Side-chain changes in a minibinder for 2-amino-4-hydroxy-6-hydroxymethyldihydropteridine diphosphokinase

Target enzyme, from the Terrabacteria group: MTVAYLGLGSNLGRRDRNLSAARRRLRQRGARILRQSRVIETEPWGVLDQPRFLNQVVEVEWPGSPRTLLAAAKSVEREGGRKPTRRWGPRVIDVDILLFGNERISEPDLVIPHPRLAERQFVLDGLEELGAGDAIAPGPR

Starting binder, 65 residues: MLTIVEALSKAFKRYLKYRKPKSGKRLKLYYVILQAILNSYDKNDPEYIRAKKLLKEVEKELKKQ

Folding the sequences together gives this model.
Amino acid sequence: MTVAYLGLGSNLGRRDRNLSAARRRLRQRGARILRQSRVIETEPWGVLDQPRFLNQVVEVEWPGSPRTLLAAAKSVEREGGRKPTRRWGPRVIDVDILLFGNERISEPDLVIPHPRLAERQFVLDGLEELGAGDAIAPGPR
Amino acid sequence: MLTIVEALSKAFKRYLKYRKPKSGKRLKLYYVILQAILNSYDKNDPEYIRAKKLLKEVEKELKKQ
Repeated sequence: MTVAYLGLGSNLGRRDRNLSAARRRLRQRGARILRQSRVIETEPWGVLDQPRFLNQVVEVEWPGSPRTLLAAAKSVEREGGRKPTRRWGPRVIDVDILLFGNERISEPDLVIPHPRLAERQFVLDGLEELGAGDAIAPGPR
Repeated sequence: MLTIVEALSKAFKRYLKYRKPKSGKRLKLYYVILQAILNSYDKNDPEYIRAKKLLKEVEKELKKQ
């Protein structure tokens, strides 16, 4: 079991219900949700004139690898009705891996720590709220 | 588009300038994120060098806590 941090976001439909459904669907796939940050409303990233997001950070225990967590995250997005009409358009649910223990991964479709982790204040605020700096064991150096 | 290290540096400088009172929790978060980045081991990569320099700045601030 590894402690990981996920970013949840929704700017389409019943956004609060989309967040709670995502948490349920993550649990159904083997995640144990330890804590969840407060939900905040944020401006969309990139494309202007789209609806505001509700965002939340969740702390989970995951029994598998980062690759299997990515597969679970993509499965939750598909079940939630993600519309792939454009890369940065409105989303029923978006599930991002922010941190996976103290691991660093740099693969074309899987980058941990998340490459945009420090660009959105809600991510840093949520990770701080959940004590990620205390929960992740420091690696060498 | 900023690299993750550039974005962390910007966030850290904003924290130092505007966040009062200072919190060890945010500094510890920067520390563990930078340690995860440094688990990549190409020590000649400019991003590695920038991350290591930023980590030293974060460590200095942690000692003030």

The site lies toward the target's C-terminus. It offers nonpolar surface at Leu99, Pro113, Leu117, Ala118, Leu124 and Leu127, acidic groups at Asp125, Glu128 and Asp134, and loops around Asn102 and Pro140. The binder meets it mainly with its second helix, supported by its first.

All structures and binding outcomes here come from computation, and none has been measured. Each mutant is made from, and compared with, the working design, meaning the best one so far.

Q: What happens with tyrosine in place of the binder's Arg26 and alanine in place of Val32?

A: Binding is predicted to weaken greatly. On the second helix, Arg26 forms salt bridges with target Asp125 and Glu128, while Val32 rests against target Gly133. The mutant cannot be placed reliably, but losing both charge pairing and nonpolar bulk is a plausible cause.

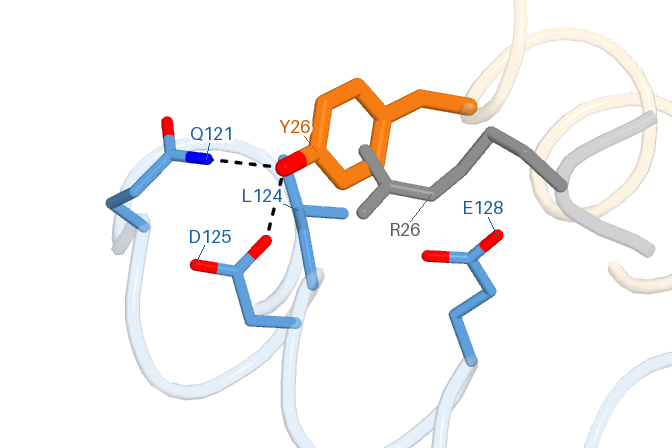
Tyrosine in place of binder Arg26 near target Asp125 and Glu128, with the old side chain gray, the new one orange and target residues blue. In every panel, a dashed line is a polar contact in that particular model; a bond that most other predictions lack is treated as absent in the text.

Q: What about phenylalanine in place of the binder's Ile33 and threonine in place of Ser40?

A: This pair is predicted to weaken binding sharply. Ile33 sits against target Leu99, Pro113 and Leu117, and Ser40, in the following loop, meets target Arg104. A rigid ring may crowd that nonpolar patch, though no dependable structure shows it.

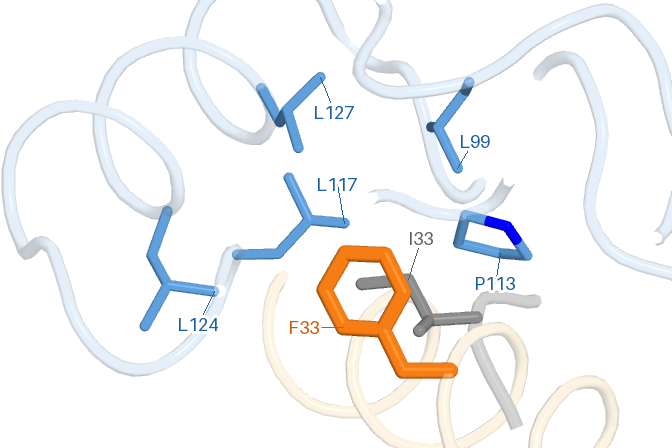
Phenylalanine in place of binder Ile33, near target Leu99, Pro113 and Leu117.

Q: How does the binder fare with asparagine in place of Ile4 and arginine in place of Leu8?

A: Predicted binding is far weaker. The original first-helix residues cover target Pro113 and Ala118, respectively. The new contacts are uncertain, but polar side chains probably make poor partners for these nonpolar spots.

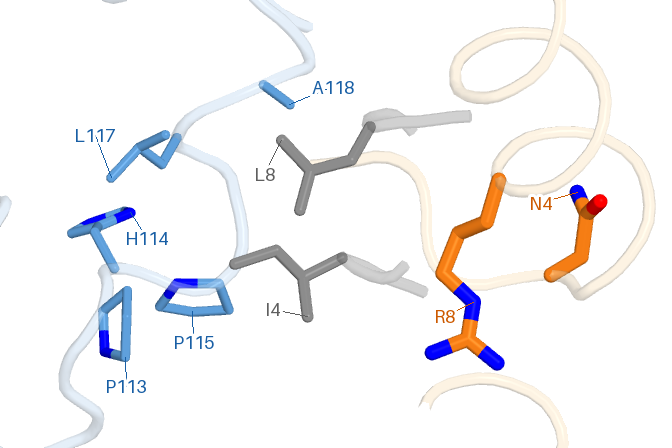
Asparagine in place of binder Ile4 and arginine in place of Leu8, overlaid on the earlier pose beside target Pro113 and Ala118.

Q: What follows from phenylalanine in place of the binder's Leu8 and tyrosine in place of Gln35?

A: The changes are predicted to weaken binding. Phe8 keeps target Ala118 and adds Leu117, while Tyr35 reaches target Pro138 from a previously unengaged position. However, binder Lys25 loses its hydrogen bond to the target's Glu128 backbone, and binder Leu29 leaves target Leu124. The rings may gain contacts at the expense of fit elsewhere.

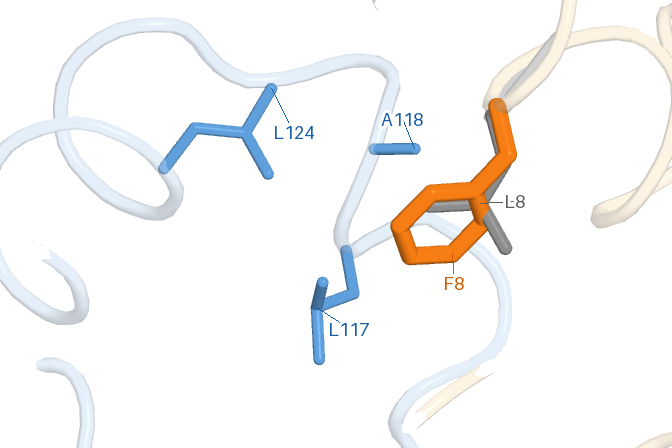
Phenylalanine in place of binder Leu8, with target Leu117, Ala118 and Leu124.

Q: What if the binder has tyrosine in place of Ala11 and glutamine in place of Leu55?

A: A large loss of binding is predicted. Ala11 only grazes the target, whereas Tyr11 presses against target Gln121 and Leu124. The binder shifts, and its Ile33 loses target Pro113, suggesting that the ring acts as a wedge. Position 55, on the third helix, has no lasting target contact either way, but could affect the fold.

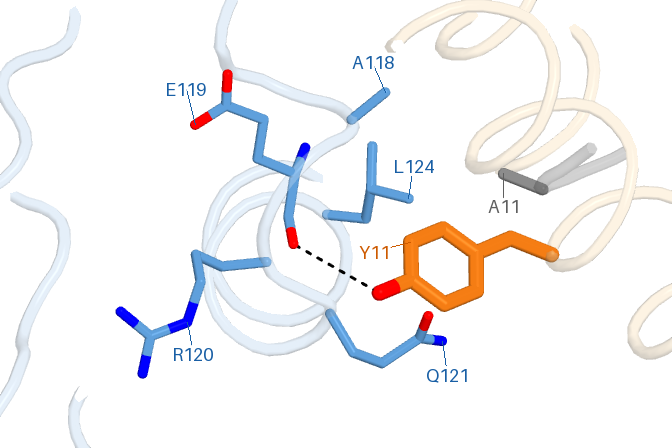
Tyrosine in place of binder Ala11, near target Ala118, Gln121 and Leu124.

Q: What comes of tyrosine in place of the binder's Ile4 and histidine in place of Arg26?

A: Together they are predicted to weaken binding severely. Ile4's contact with target Pro113 and Arg26's salt bridges are both at stake, and no trustworthy arrangement emerges. Histidine, shorter and mostly neutral, is unlikely to bridge the two acids.

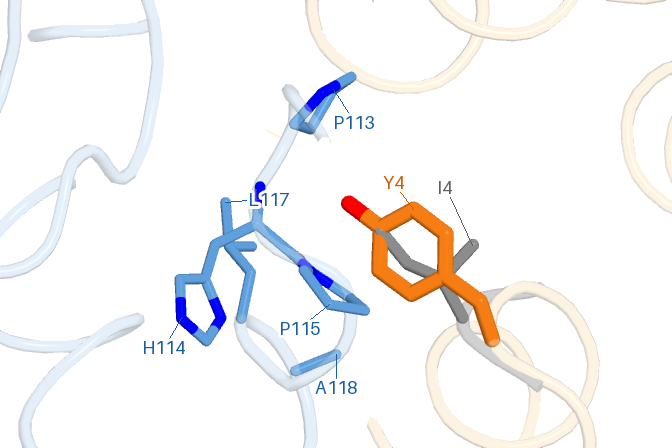
Tyrosine in place of binder Ile4, overlaid on the earlier pose near target Pro113, His114 and Pro115.

Q: How about histidine in place of the binder's Lys25 and tryptophan in place of Ser40?

A: The prediction is much weaker binding. His25 still touches target Glu128 but lacks lysine's hydrogen bond to its backbone. Trp40 lies against target Pro113 instead of Arg104, while binder Ile33 loses that proline and binder Asn39 loses its hydrogen bond to target Asn102. The bulky indole may displace its neighbours.

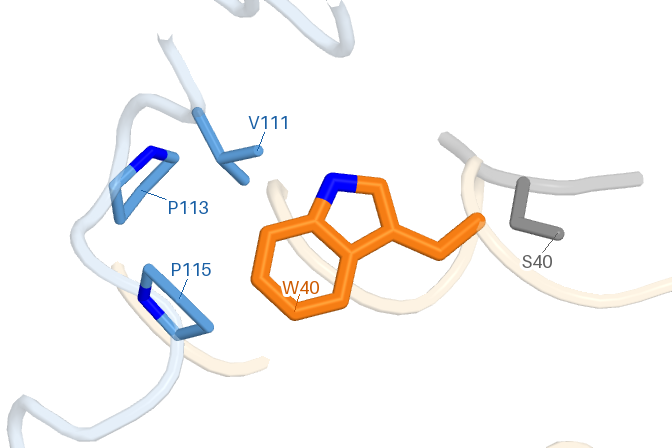
Tryptophan in place of binder Ser40 near target Val111, Pro113 and Pro115, with the old binder overlaid on the new pose.

Q: What happens with glutamate in place of the binder's Arg26 and isoleucine in place of Val32?

A: Binding is again predicted to weaken greatly. Glutamate would bring negative charge to target Asp125 and Glu128, so repulsion is a reasonable inference. With the binder's placement unresolved, isoleucine's effect beside target Gly133 is unknown.

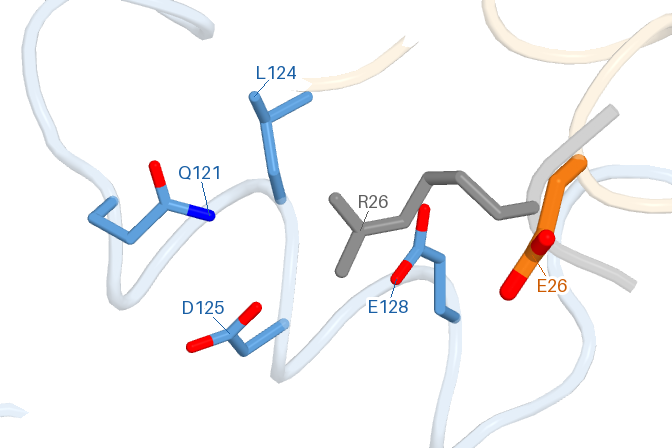
Glutamate in place of binder Arg26, near target Asp125 and Glu128.

Q: And phenylalanine in place of the binder's Leu8, with tyrosine in place of Leu29?

A: This mutant is predicted to bind far more weakly. Leu8 touches target Ala118, and Leu29 nestles among target Leu124, Leu127 and Glu128. The earlier Phe8 mutant has a defined pose and this one does not, hinting that tyrosine is too large or polar for position 29.

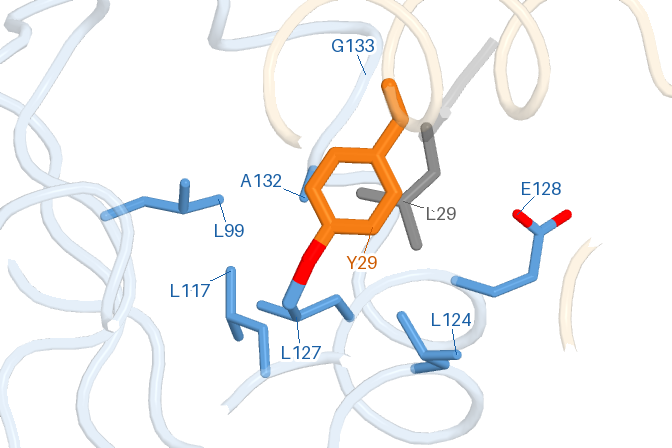
Tyrosine in place of binder Leu29, among target Leu124, Leu127 and Glu128.

Q: What results from asparagine in place of the binder's Arg26 and valine in place of Ile37?

A: Predicted binding weakens steeply, so the starting sequence remains the working design. The binder sits differently: Asn26 only brushes target Glu128 and Gly133, and position 37 moves from target Pro113 to Ala118. The lost salt bridges may help to fix the original orientation.

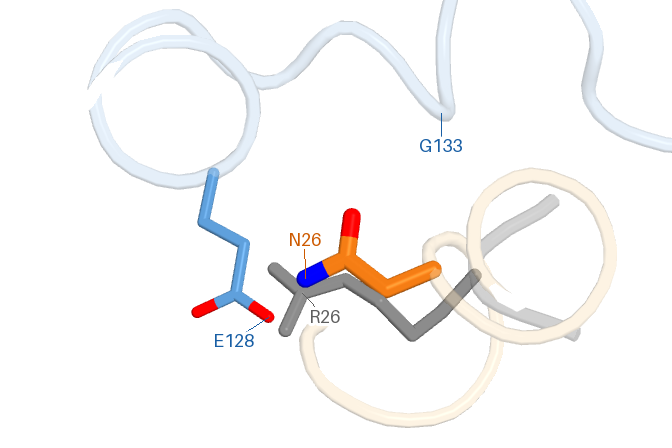
Asparagine in place of binder Arg26 near target Glu128 and Gly133, with the old binder overlaid on the new pose.

Q: What if the binder has tyrosine in place of Val32 and histidine in place of Tyr41?

A: The pair is predicted to strengthen binding, and both changes enter the working design. Where valine meets only target Gly133, Tyr32 also reaches target Tyr5, Leu99, Gly101, Ala132 and Ile136, and hydrogen-bonds to the Gly101 backbone. A ring with a polar tip seems to suit this recess, even though binder Lys28 loses its salt bridge to target Asp134. Loop position 41 makes no consistent contact before or after, and its share cannot be separated.

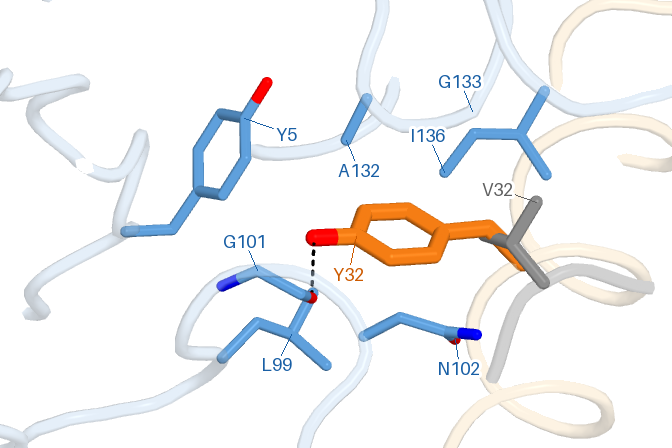
Tyrosine in place of binder Val32, among target Tyr5, Leu99, Gly101 and Ile136.

Q: What about histidine in place of the binder's Tyr32 and leucine in place of Asn39?

A: These are predicted to weaken binding greatly. His32 touches target Gly133 and hydrogen-bonds to Asn102, but appears too short to fill the recess. Leu39 leans on target Asn102, without the polar group that lets asparagine bond to its backbone.

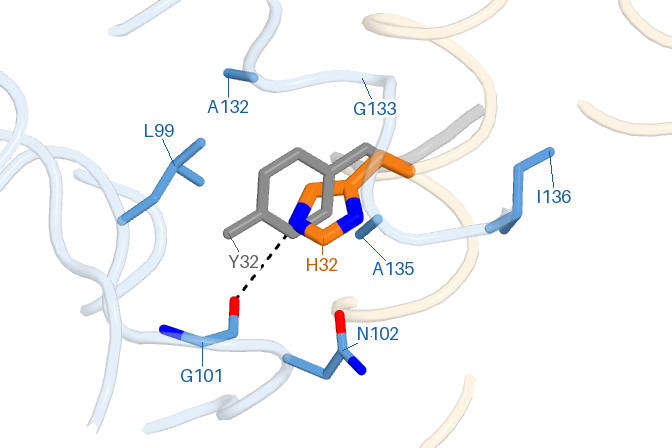
Histidine in place of binder Tyr32, near target Gly101, Asn102 and Gly133.

Q: How does the binder fare with glutamine in place of Ile4 and valine in place of Gln35?

A: Predicted binding is essentially unchanged, and neither change is kept. Gln4 trades nonpolar contact with target Pro113 for hydrogen bonds to the backbone of Pro113 and His114. These may offset losses elsewhere, including binder Ala7's contact with target Ala118. Val35 gives up only a glancing touch on target Asn102.

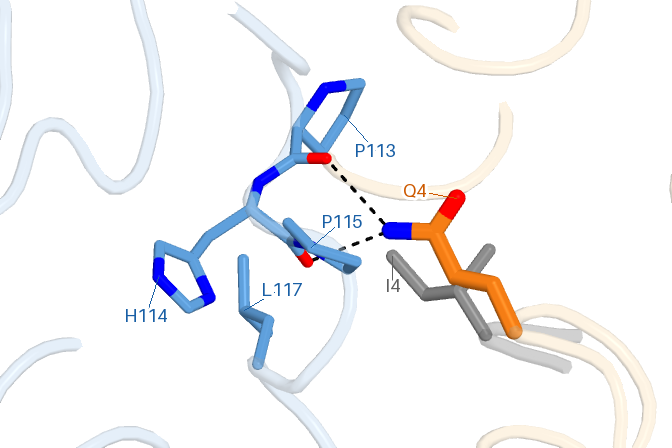
Glutamine in place of binder Ile4, beside target Pro113 and His114.

Q: What follows from isoleucine in place of the binder's Gly24 and glycine in place of Ser40?

A: Binding is predicted to strengthen, and this mutant becomes the working design. Ile24 reaches target Pro140, where glycine offers no contact, and may also steady the second helix. Position 40 still only skims target Arg104, but binder His41 now rests against that arginine, perhaps helped by a more flexible loop. Target Glu128 gains a salt bridge from binder Arg19 and a hydrogen bond from binder Ser23. Either change could be responsible.

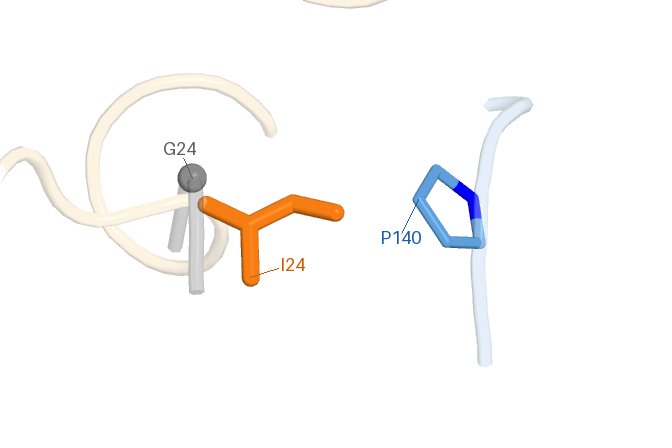
Isoleucine in place of binder Gly24, beside target Pro140.

Q: What comes of phenylalanine in place of the binder's Lys25 and lysine in place of Arg26?

A: Weaker binding is predicted. Phe25 forfeits a salt bridge to target Asp134. Lys26 stays positive and touches target Glu128, yet makes neither of arginine's salt bridges. Binder Lys28 picks up Asp134 while binder Arg19 loses Glu128, so a net loss of charge pairing is the likely cost.

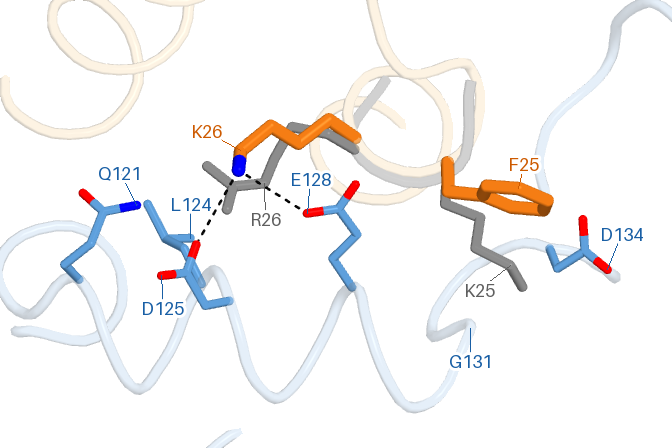
Phenylalanine in place of binder Lys25 and lysine in place of Arg26, near target Asp125, Glu128 and Asp134.

Q: What happens with glycine in place of the binder's Lys28 and tryptophan in place of Asn39?

A: The changes are predicted to weaken binding sharply. Lys28 lies along target Ala137 and hydrogen-bonds to the Pro140 backbone, whereas Gly28 scarcely reaches the target and may loosen the helix. Trp39 loses the hydrogen bond to target Asn102 and finds no stable partner.

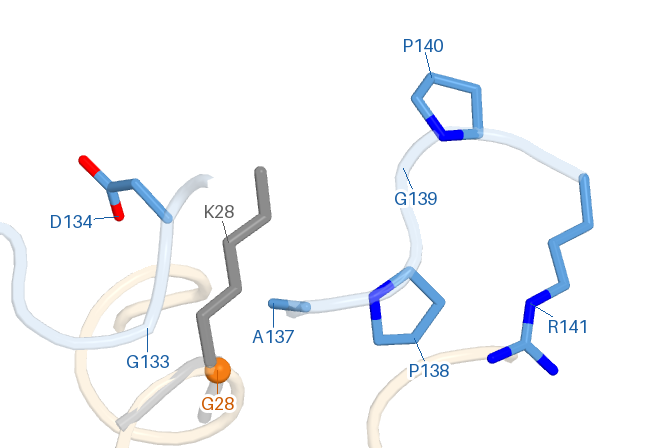
Glycine in place of binder Lys28, near target Gly133, Ala137 and Pro140.

The best design overall carries Ile24, Tyr32, Gly40 and His41. Its interface is modelled with confidence, and it is predicted to bind far more strongly than the starting binder.

Final sequence: MLTIVEALSKAFKRYLKYRKPKSIKRLKLYYYILQAILNGHDKNDPEYIRAKKLLKEVEKELKKQ

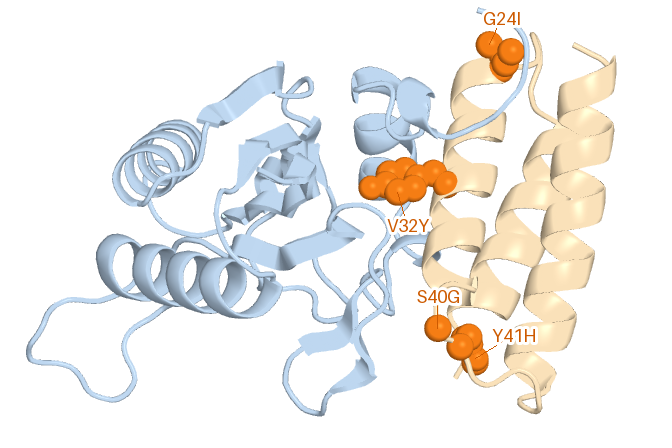
The whole final complex, with the target pale blue, the binder pale orange and side chains that differ from the start as orange spheres.

For this target, the predictions favor a second helix with aliphatic Leu29 and Ile33 against the target's leucines, Tyr32 reaching the backbone of target Gly101, and Ile24 against target Pro140. Around these they favor binder Arg26 and Lys25 facing the acidic patch, and binder Lys28 and Asn39 bonding to exposed target backbone. On the first helix, leucine suits position 8, and position 4 appears to accept isoleucine or glutamine.

Because every mutant carries two changes, these single-position preferences are inferences. With that caution, the predictions argue against replacing the binder's Arg26, even with lysine, shortening Tyr32, removing the hydrogen-bonding groups at 28 and 39, or putting bulky rings at 8, 11, 29, 33 and 40.